# Mutating a nanobody against a Heliobacterium nucleotidyltransferase domain protein

The target is a polymerase beta nucleotidyltransferase domain-containing protein from Heliobacterium.

Target sequence: MDFYEIKEKSEPILKKYGIVRAYMFGSFARGEQKETSDVDLLIEYGGSKEKLSLFSFVELKEKLEESLQRKVDLTTEMGLTERIRNNVLRDRKLIFDLHEAFTHGNDQ

Starting nanobody, numbered sequentially along the chain: QVQLQESGGGLVQPGGSLRLSCIASGRTSSIALMGWFRQVPGKERTFVSGIGWTGGATYYVNSVKGRFTISRDRAKNTVYLQMNSLKPEDTAVYYCAAMLIEDTNKYWGQGTQVTVSS

The predicted pose of the binder on its target:
């Protein structure tokens, strides 16, 4: 399983839960993943009046783990420590941006 | 598939207001985002505004920020665009668009004409 397969499988699940932007970081983003590597995702929720609920966050994690058949570590920007933040921002690769997909996606 | 029906266009003087509506039908449970594009003759459609269906995040092109407001009513499968302080440059055909969870294709309504002229 590589970056592109993770992007393809995760995108519809992330969209369903109101995630507006998502990045992969860690070993998969650097191309250094092993068979046992976790998938590390940084997500941005776009709720107009509230943050993603704890129940929805857990459900999202479970759905992603089911789809990817491996452990998924979900993180928000508010959940990053200062030291880890710099590493994450350096290594991250965009999975999707809902606005960019809408403005530049294919017509039907 | 999803079908989209716009309404609310018309002729208005500069500084006036219009409210556009778009009702979705069909596979409405699959909607990820809805919004509005506009097109003037001889040019490509351009993005105006969008709203995330589940989380309600809103997006605007810079030229309409502070003047246009997008909103949605998920129970009615409807998106609205409140257009205030209209300018002649806002004259265009406005198209409702939707993007589904399972693909990246956009689905389009038929368009509604907005004309801002004195």
């Amino acid at each position: 399983m590589d970056f592109y397969e993770i992007k393809e499988k995760s995108e519809p699940i992330l969209k369903k839960y109101g995630i507006v932007r998502a990045y992969m970081f860690g070993s998969f983003a650097r191309g250094e993943q092993k068979e046992t590597s976790d998938v590390d995702l940084l997500i941005e929720y776009g709720g107009s009046k509230e943050k993603l609920s704890l129940f929805s966050f857990v459900e999202l994690k479970e759905k992603l783990e089911e789809s990817l058949q491996r452990k998924v570590d979900l993180t928000t920007e508010m959940g990053l420590t200062e030291r880890i933040r710099n590493n994450v921002l350096r290594d991250r690769k965009l999975i999707f941006d809902l606005h960019e997909a809408f403005t530049h996606g294919n017509d039907q | 598939q999803v079908q989209l029906q716009e309404s609310g266009g018309g002729l208005v003087q500069p500084g006036g207001s219009l409210r556009l509506s778009c009702i979705a039908s069909g596979r409405t449970s699959s909607i990820a985002l809805m919004g509005w594009f506009r097109q003037v003759p001889g040019k490509e459609r351009t993005f105006v505004s969008g709203i995330g269906w589940t989380g309600g995040a809103t997006y605007y092109v810079n030229s309409v920020k502070g003047r246009f407001t997008i909103s949605r009513d998920r129970a009615k499968n409807t998106v609205y665009l409140q257009m205030n302080s209209l300018k002649p440059e806002d004259t265009a055909v406005y198209y409702c668009a939707a993007m589904l969870i399972e693909d990246t294709n956009k689905y389009w309504g038929q368009g509604t004409q907005v004309t801002v002229s004195s």

Every structure and every effect on binding described here comes from computation, with nothing measured in an experiment.

1. G52V puts a branched side chain in the binder's CDR2, where the glycine only grazes target L98. The variant's predicted grip on the target tightens, and it becomes the running best. V52 rests against target V20, and binder G56 gains a backbone hydrogen bond with target G46, although contacts with target K15 and H99 are lost elsewhere. Valine probably fills a hydrophobic space that glycine leaves empty.

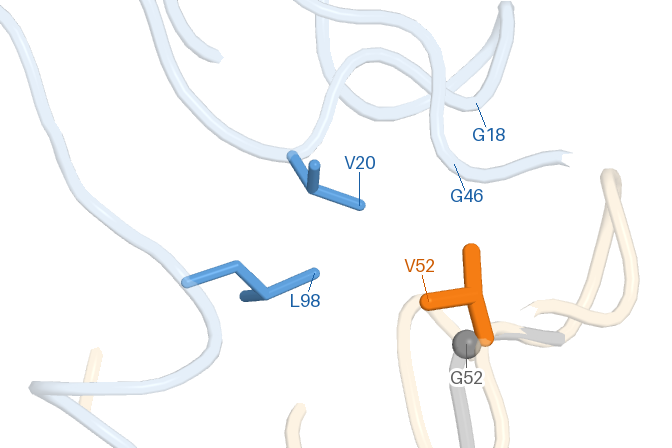
G52V beside target G18, V20, G46 and L98, with the old side chain gray, the new one orange and the target's residues blue. Only one of the repeated predictions is pictured each time, with dashes for its possible hydrogen bonds; the text counts only contacts that most of the models share.

2. G55D replaces a CDR2 glycine whose backbone hydrogen-bonds to that of target S48. Predicted binding trails far behind that of the running best. The model cannot place this variant reliably, so its contacts are unknown. The loop may need glycine's small size or its unusual backbone freedom.

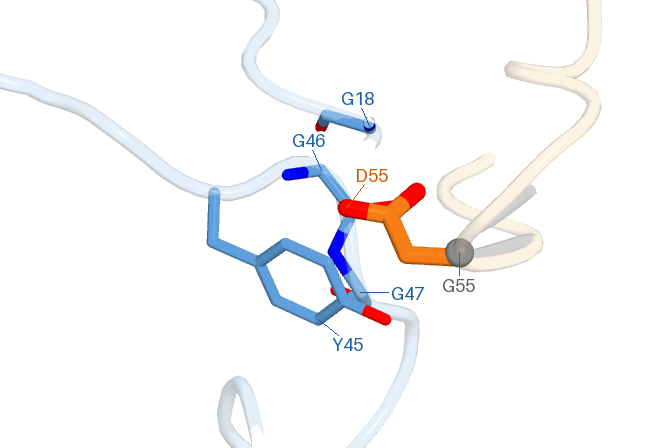
G55D laid onto the earlier design's pose, near target G18, Y45, G46 and G47.

3. Y59F removes the hydroxyl from a CDR2 tyrosine that leans on target H99. Per the model, recognition of the target probably stays intact, and the mutation is not kept. F59 still meets target H99 and also reaches F102 and T103. The hydroxyl seems dispensable, and the extra contacts bring no clear gain.

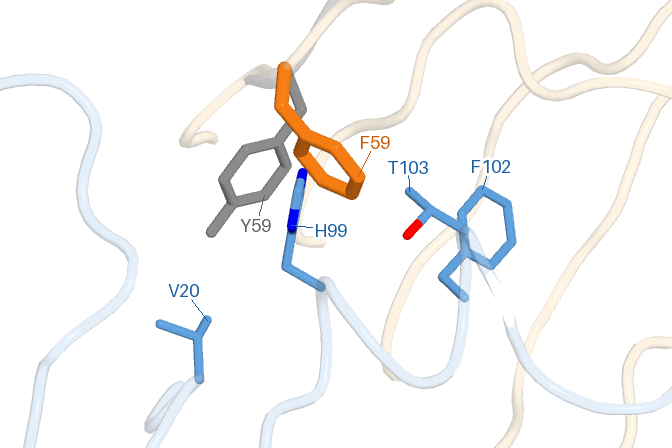
Y59F with target V20, H99, F102 and T103.

4. G55D, Y59S and A97G come together. In CDR2, G55 bonds to the backbone of target S48 and Y59 touches target H99, while A97 in CDR3 sits against target F102. The combination is predicted to impair binding severely and is dropped. No dependable pose emerges. G55D does similar damage alone, so this says little about the other two mutations.

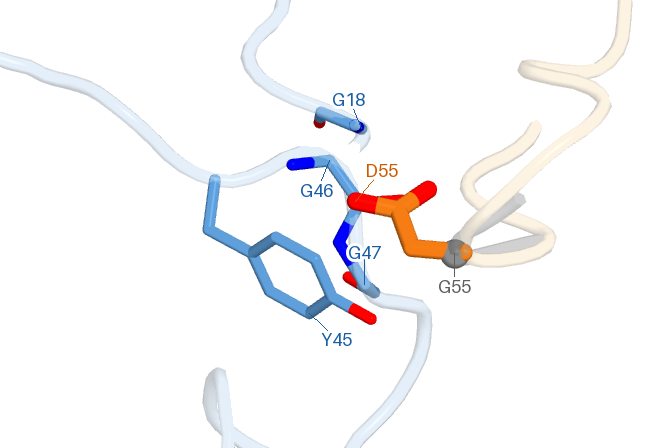
G55D in the triple variant, overlaid on the earlier pose beside target G18, Y45, G46 and G47.

5. V52L and T54V alter CDR2 residues that touch target V20 and G18, respectively, while M99E replaces a CDR3 methionine lying across target L98, A101 and F102. The modelled grip loosens sharply, and the running best stands. The variant's position on the target is uncertain. Burying a charged glutamate among hydrophobic residues is a plausible cause, but no variant tests it alone.

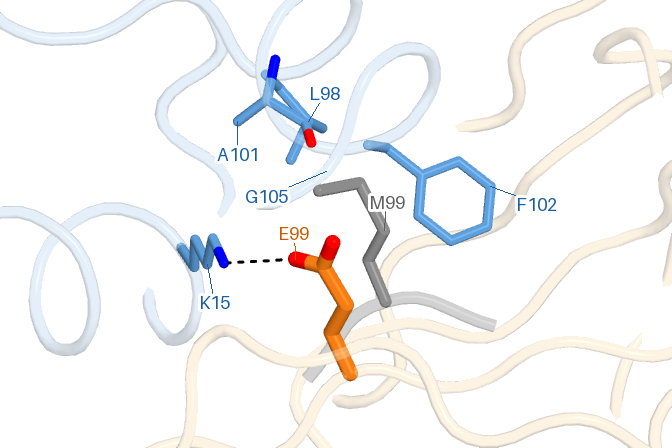
M99E with target K15, L98, A101, F102 and G105.

6. A98K puts a long, charged side chain at a CDR3 position that only brushes target F102. Computed binding falls short of the running best, so alanine stays. K98 has just as little contact with that target residue, and the contacts do not explain the loss.

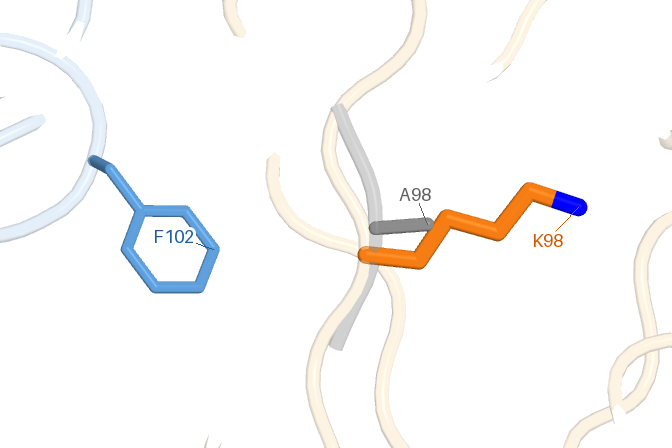
A98K near target F102.

7. A97S adds a hydroxyl to the CDR3 alanine that sits against target F102. Per the model, this probably leaves recognition as it is, and the running best is unchanged. S97 keeps the same contact, which suggests that a small side chain fits here even when mildly polar.

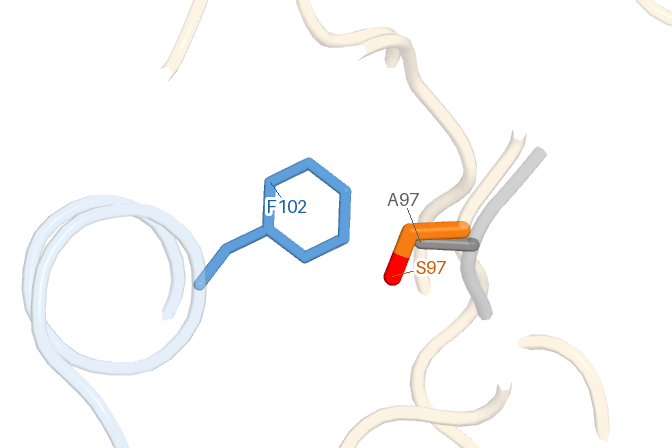
A97S beside target F102.

8. L33W, A57T and K106R span all three CDRs. Binder L33 touches target L98 and F102, binder A57 lies on target G46 and G47 and pairs backbones with G46, and binder K106 rests on target F102 while bonding to the backbone of F102 and G105. The set is predicted to impair binding greatly and is discarded. Yet W33 adds target H99, T57 still hydrogen-bonds to target G46, and R106 forms a salt bridge with target D107. The lost backbone-to-backbone pairing at position 57 or the bulk of tryptophan could be responsible, but the effects cannot be separated.

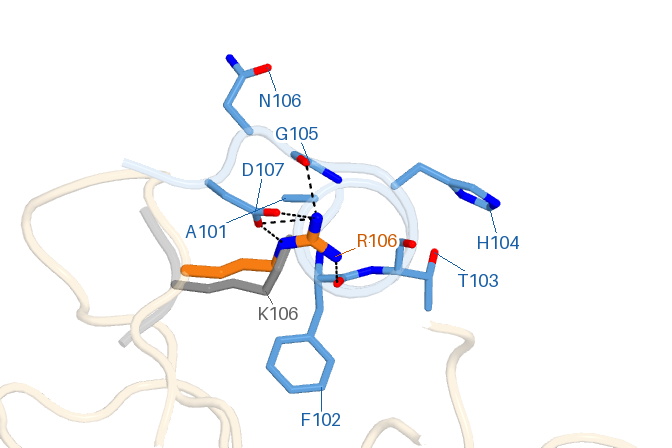
K106R along the target stretch from A101 to D107.

9. G55R and Y59W change the CDR2 residues that meet target S48 and H99, and T104D changes a CDR3 residue with no lasting target contact. The predicted grip loosens greatly, and none is kept. The nanobody shifts on the target: R55 merely skims target Y45, and binder V52 and T54 leave target V20 and G18. W59 gains a hydrogen bond to target T103 and D104 a salt bridge with target K15, but these apparently cannot make up for displacing CDR2.

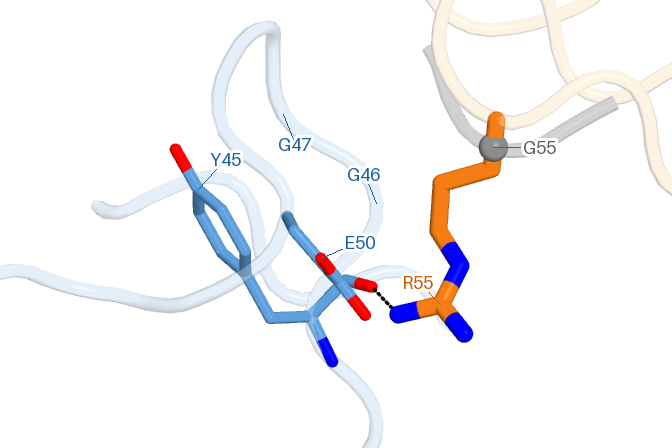
G55R near target Y45, G46, G47 and E50, with the old binder laid onto the new pose.

10. I101T shortens a CDR3 side chain that lies against P12, K15 and K16 on a target helix. Predicted binding surpasses that of the running best, and I101T is carried forward with G52V. T101 keeps both target lysines and gives up P12, while binder A32 loses target L98. No added contact accounts for the gain, but a smaller, polar residue may suit this charged surface better than isoleucine.

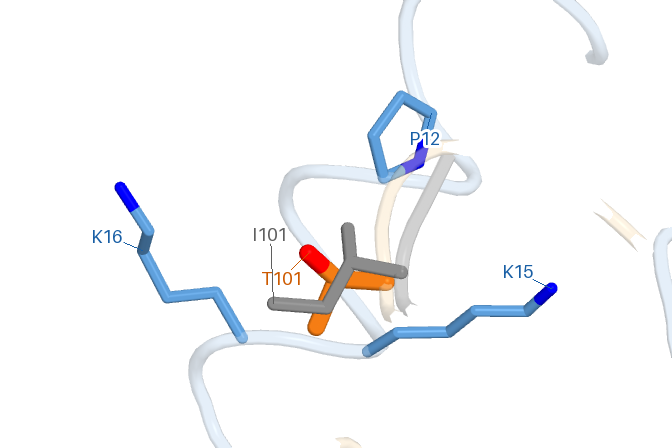
I101T with target P12, K15 and K16.

11. G56T replaces the CDR2 glycine whose backbone bonds to that of target G46. Per the model, it probably impairs recognition, so glycine stays. T56 touches target E50, but the G46 bond disappears, as do the links from binder G55 to target S48 and from binder T54 to target G18. A branched residue likely distorts the loop shape that supports these contacts.

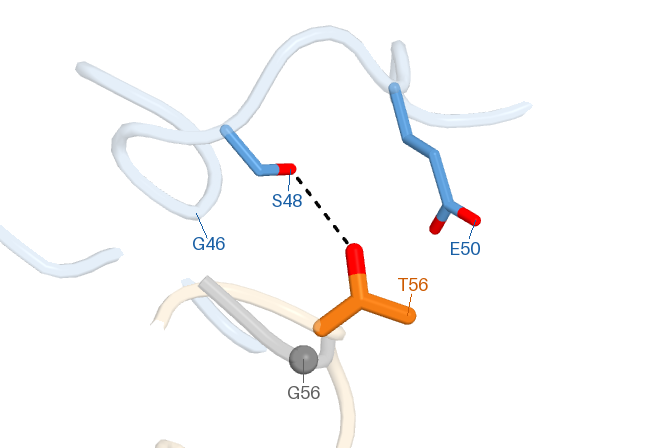
G56T with target G46, S48 and E50.

12. N105R swaps out a CDR3 asparagine that touches and hydrogen-bonds to Q108, the target's last residue. It probably makes no difference to computed binding and is not adopted. R105 only grazes target N106, and binder K106 loses a salt bridge with target D107. These contacts may be worth little because chain ends tend to be mobile and exposed to water.

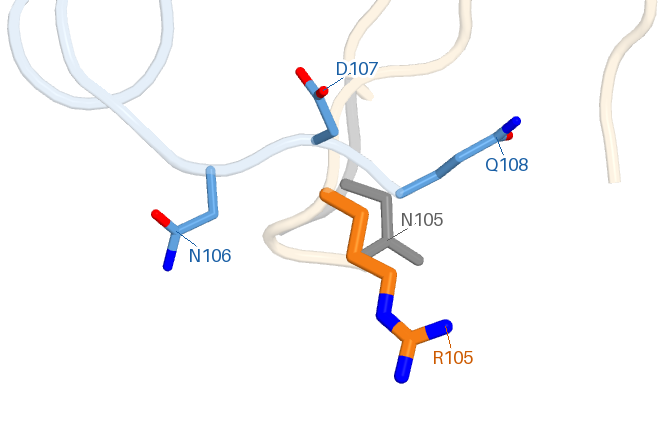
N105R near target N106, D107 and Q108.

13. T54S trims the CDR2 residue resting on target G18. It comes with D103N and N105F in CDR3, where D103 lightly touches target K15 and N105 bonds to target Q108. The variant's modelled grip loosens, and it is set aside. N103 makes a backbone hydrogen bond to target K15, but S54 only skims target K16 to G18, and F105 finds no steady partner. Weaker packing at position 54 or an exposed phenylalanine may contribute.

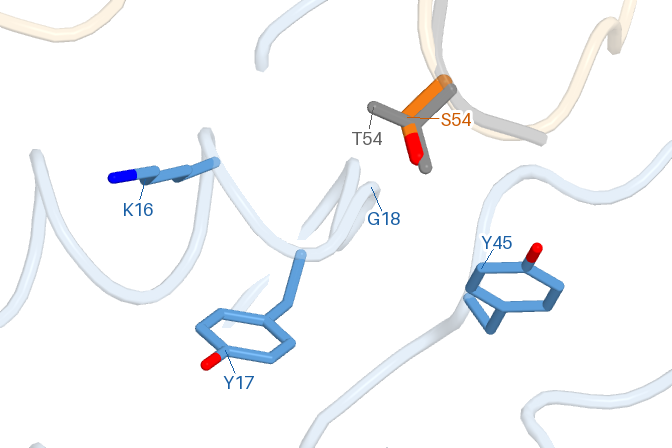
T54S with target K16, Y17, G18 and Y45.

14. G35V, G55L and T101Y enlarge one residue in each CDR. Binder G35 brushes target F102, binder G55 bonds to target S48, and binder T101 rests on target K15 and K16. Predicted binding falls far below that of the running best, which stays in place. The model finds no trustworthy pose, so crowding at any of these sites is only a guess.

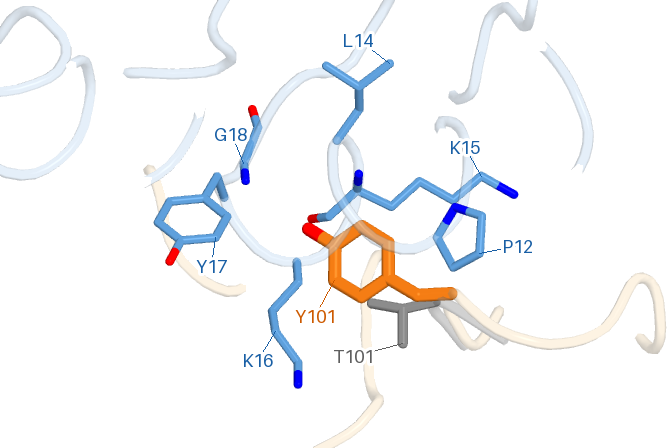
T101Y laid onto the earlier design's pose, near target P12 and L14 through G18.

15. G55L, on its own, replaces the CDR2 glycine that pairs with the backbone of target S48. Per the model, it probably impairs recognition severely, and it is not kept. Again there is no reliable pose. Since hydrophobic leucine fares as poorly as acidic aspartate, size or backbone geometry is a likelier problem than charge.

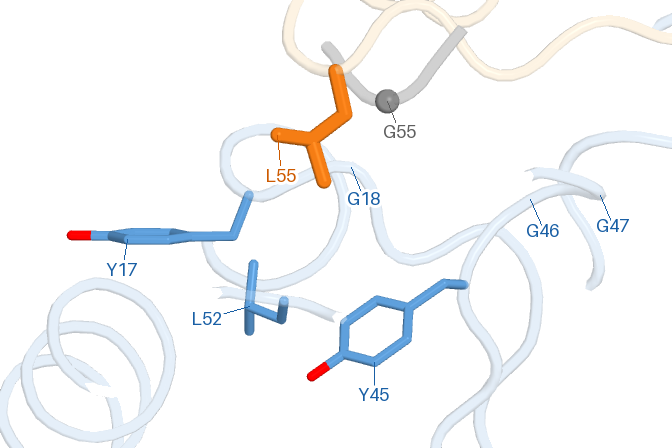
G55L with target Y17, G18, Y45, G46, G47 and L52.

16. L33F changes the CDR1 leucine that meets target L98 and F102. In CDR3, L100M replaces a residue that hardly reaches target K15, and N105S replaces the partner of target Q108. Together they probably make no difference to predicted binding, and the running best stands. F33 keeps leucine's contacts and adds target H99, while M100 and S105 make only glancing contact. Position 33 seems to have room for a phenyl ring, though opposing effects could be cancelling.

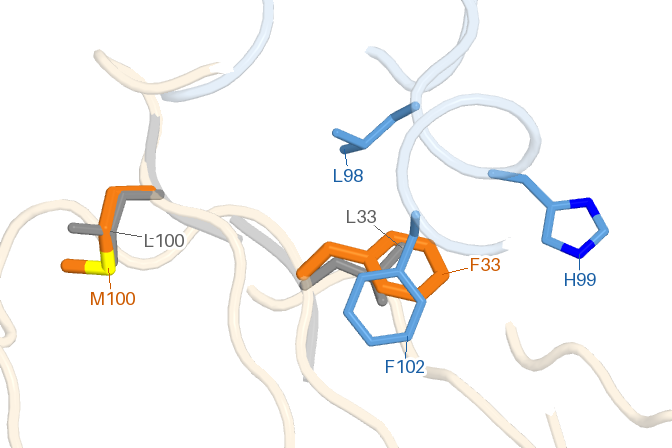
L33F and L100M with target L98, H99 and F102.

17. G56A and Y59L change CDR2 residues that bond to target G46 and lean on target H99, respectively, while L100G removes a CDR3 side chain at the edge of target K15. The computed grip loosens, and the variant is dropped. L59 and G100 keep their predecessors' contacts, but A56 loses the backbone bond to target G46. That echoes G56T and makes position 56 a reasonable suspect, without clearing the others.

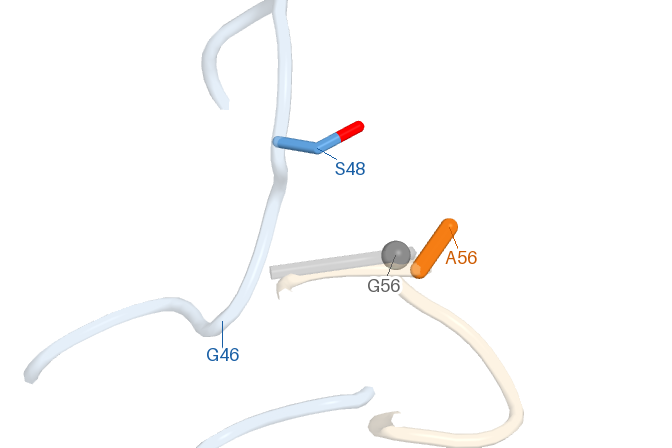
G56A beside target G46 and S48.

18. G55Y puts an aromatic ring at the CDR2 position that bonds to target S48. Modelled binding trails the running best by a wide margin, so glycine remains. Y55 settles against target Y17, G18 and Y45 and hydrogen-bonds to the backbone of Y17. However, the S48 bond is gone, and binder G56 and A57 both lose their backbone bonds to target G46. Making room for the ring appears to pull the loop out of its pairing with the target.

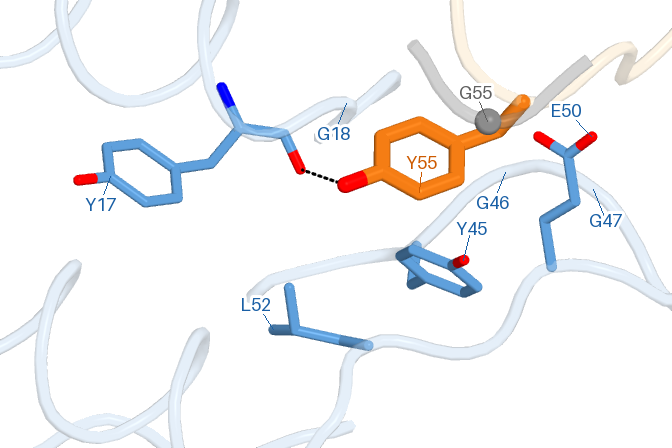
G55Y among target residues including Y17, G18, Y45 and G46.

19. T54I, A57K and K106R come together. In CDR2, T54 rests on target G18 and A57 pairs backbones with target G46, while K106 in CDR3 engages target F102, D107 and Q108. Per the model, the trio probably enhances recognition, and the variant becomes the running best. I54 stays on target G18, and K57 adds a salt bridge with target E44 while preserving the backbone pairing. R106 holds target F102 and D107, gains G105 and releases Q108. The new salt bridge is an appealing explanation, but no mutation is isolated, and K106R also appears in variant 8, which fares much worse.

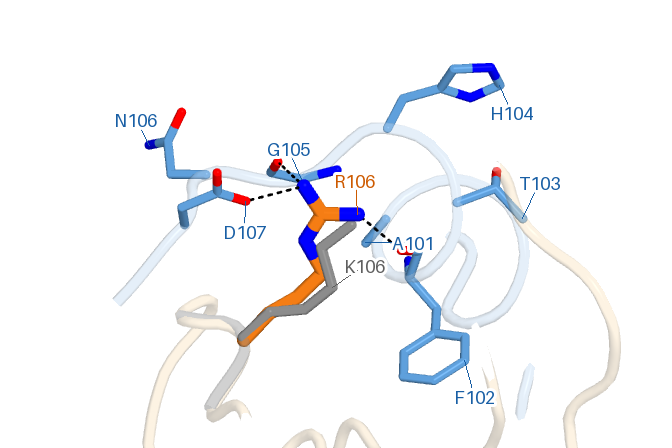
K106R with target A101, F102, T103, H104, G105, N106 and D107.

The best design overall carries G52V, T54I, A57K, I101T and K106R. It is predicted to bind far better than the starting nanobody, and its interface is modelled with confidence.

Final sequence: QVQLQESGGGLVQPGGSLRLSCIASGRTSSIALMGWFRQVPGKERTFVSGIVWIGGKTYYVNSVKGRFTISRDRAKNTVYLQMNSLKPEDTAVYYCAAMLTEDTNRYWGQGTQVTVSS

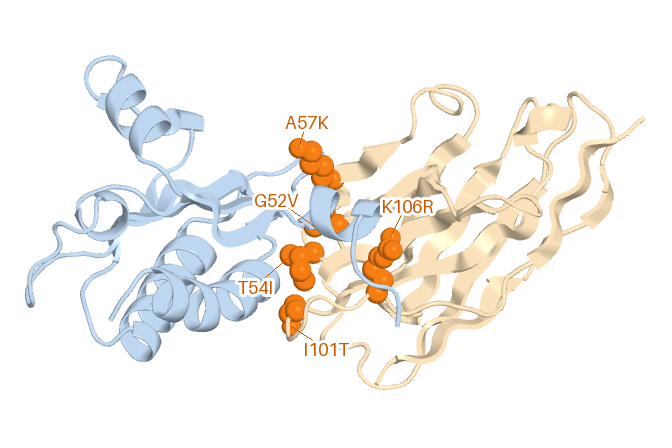
The whole final complex, with the target pale blue, the binder pale orange and the side chains that differ from the start as orange spheres.

The predictions favor a binder whose CDR2 backbone, at positions 55 to 57, pairs with target G46 and S48. That calls for glycine at binder positions 55 and 56. Around them, valine at 52 reaches target V20. Isoleucine at 54, on target G18, and lysine at 57, facing target E44, are favored as part of a set with arginine at binder position 106.

The other apparent anchor is target F102, surrounded by binder L33, F37, F47, A97, M99 and R106. The predictions favor keeping this patch largely hydrophobic, with a small residue at binder position 97 and tyrosine or phenylalanine at 59 against target H99. Beside target K15 and K16, they prefer threonine to isoleucine at binder position 101. Binder position 105, near the target's tail, seems less demanding.

The clearest things to avoid are a substantial side chain at binder position 55, whether charged, aliphatic or aromatic, threonine at 56 and lysine at 98. A charge at 99 is also suspect, though it appears only in combination. In these predictions, new side-chain contacts do not repay the loss of CDR2's backbone hydrogen bonds.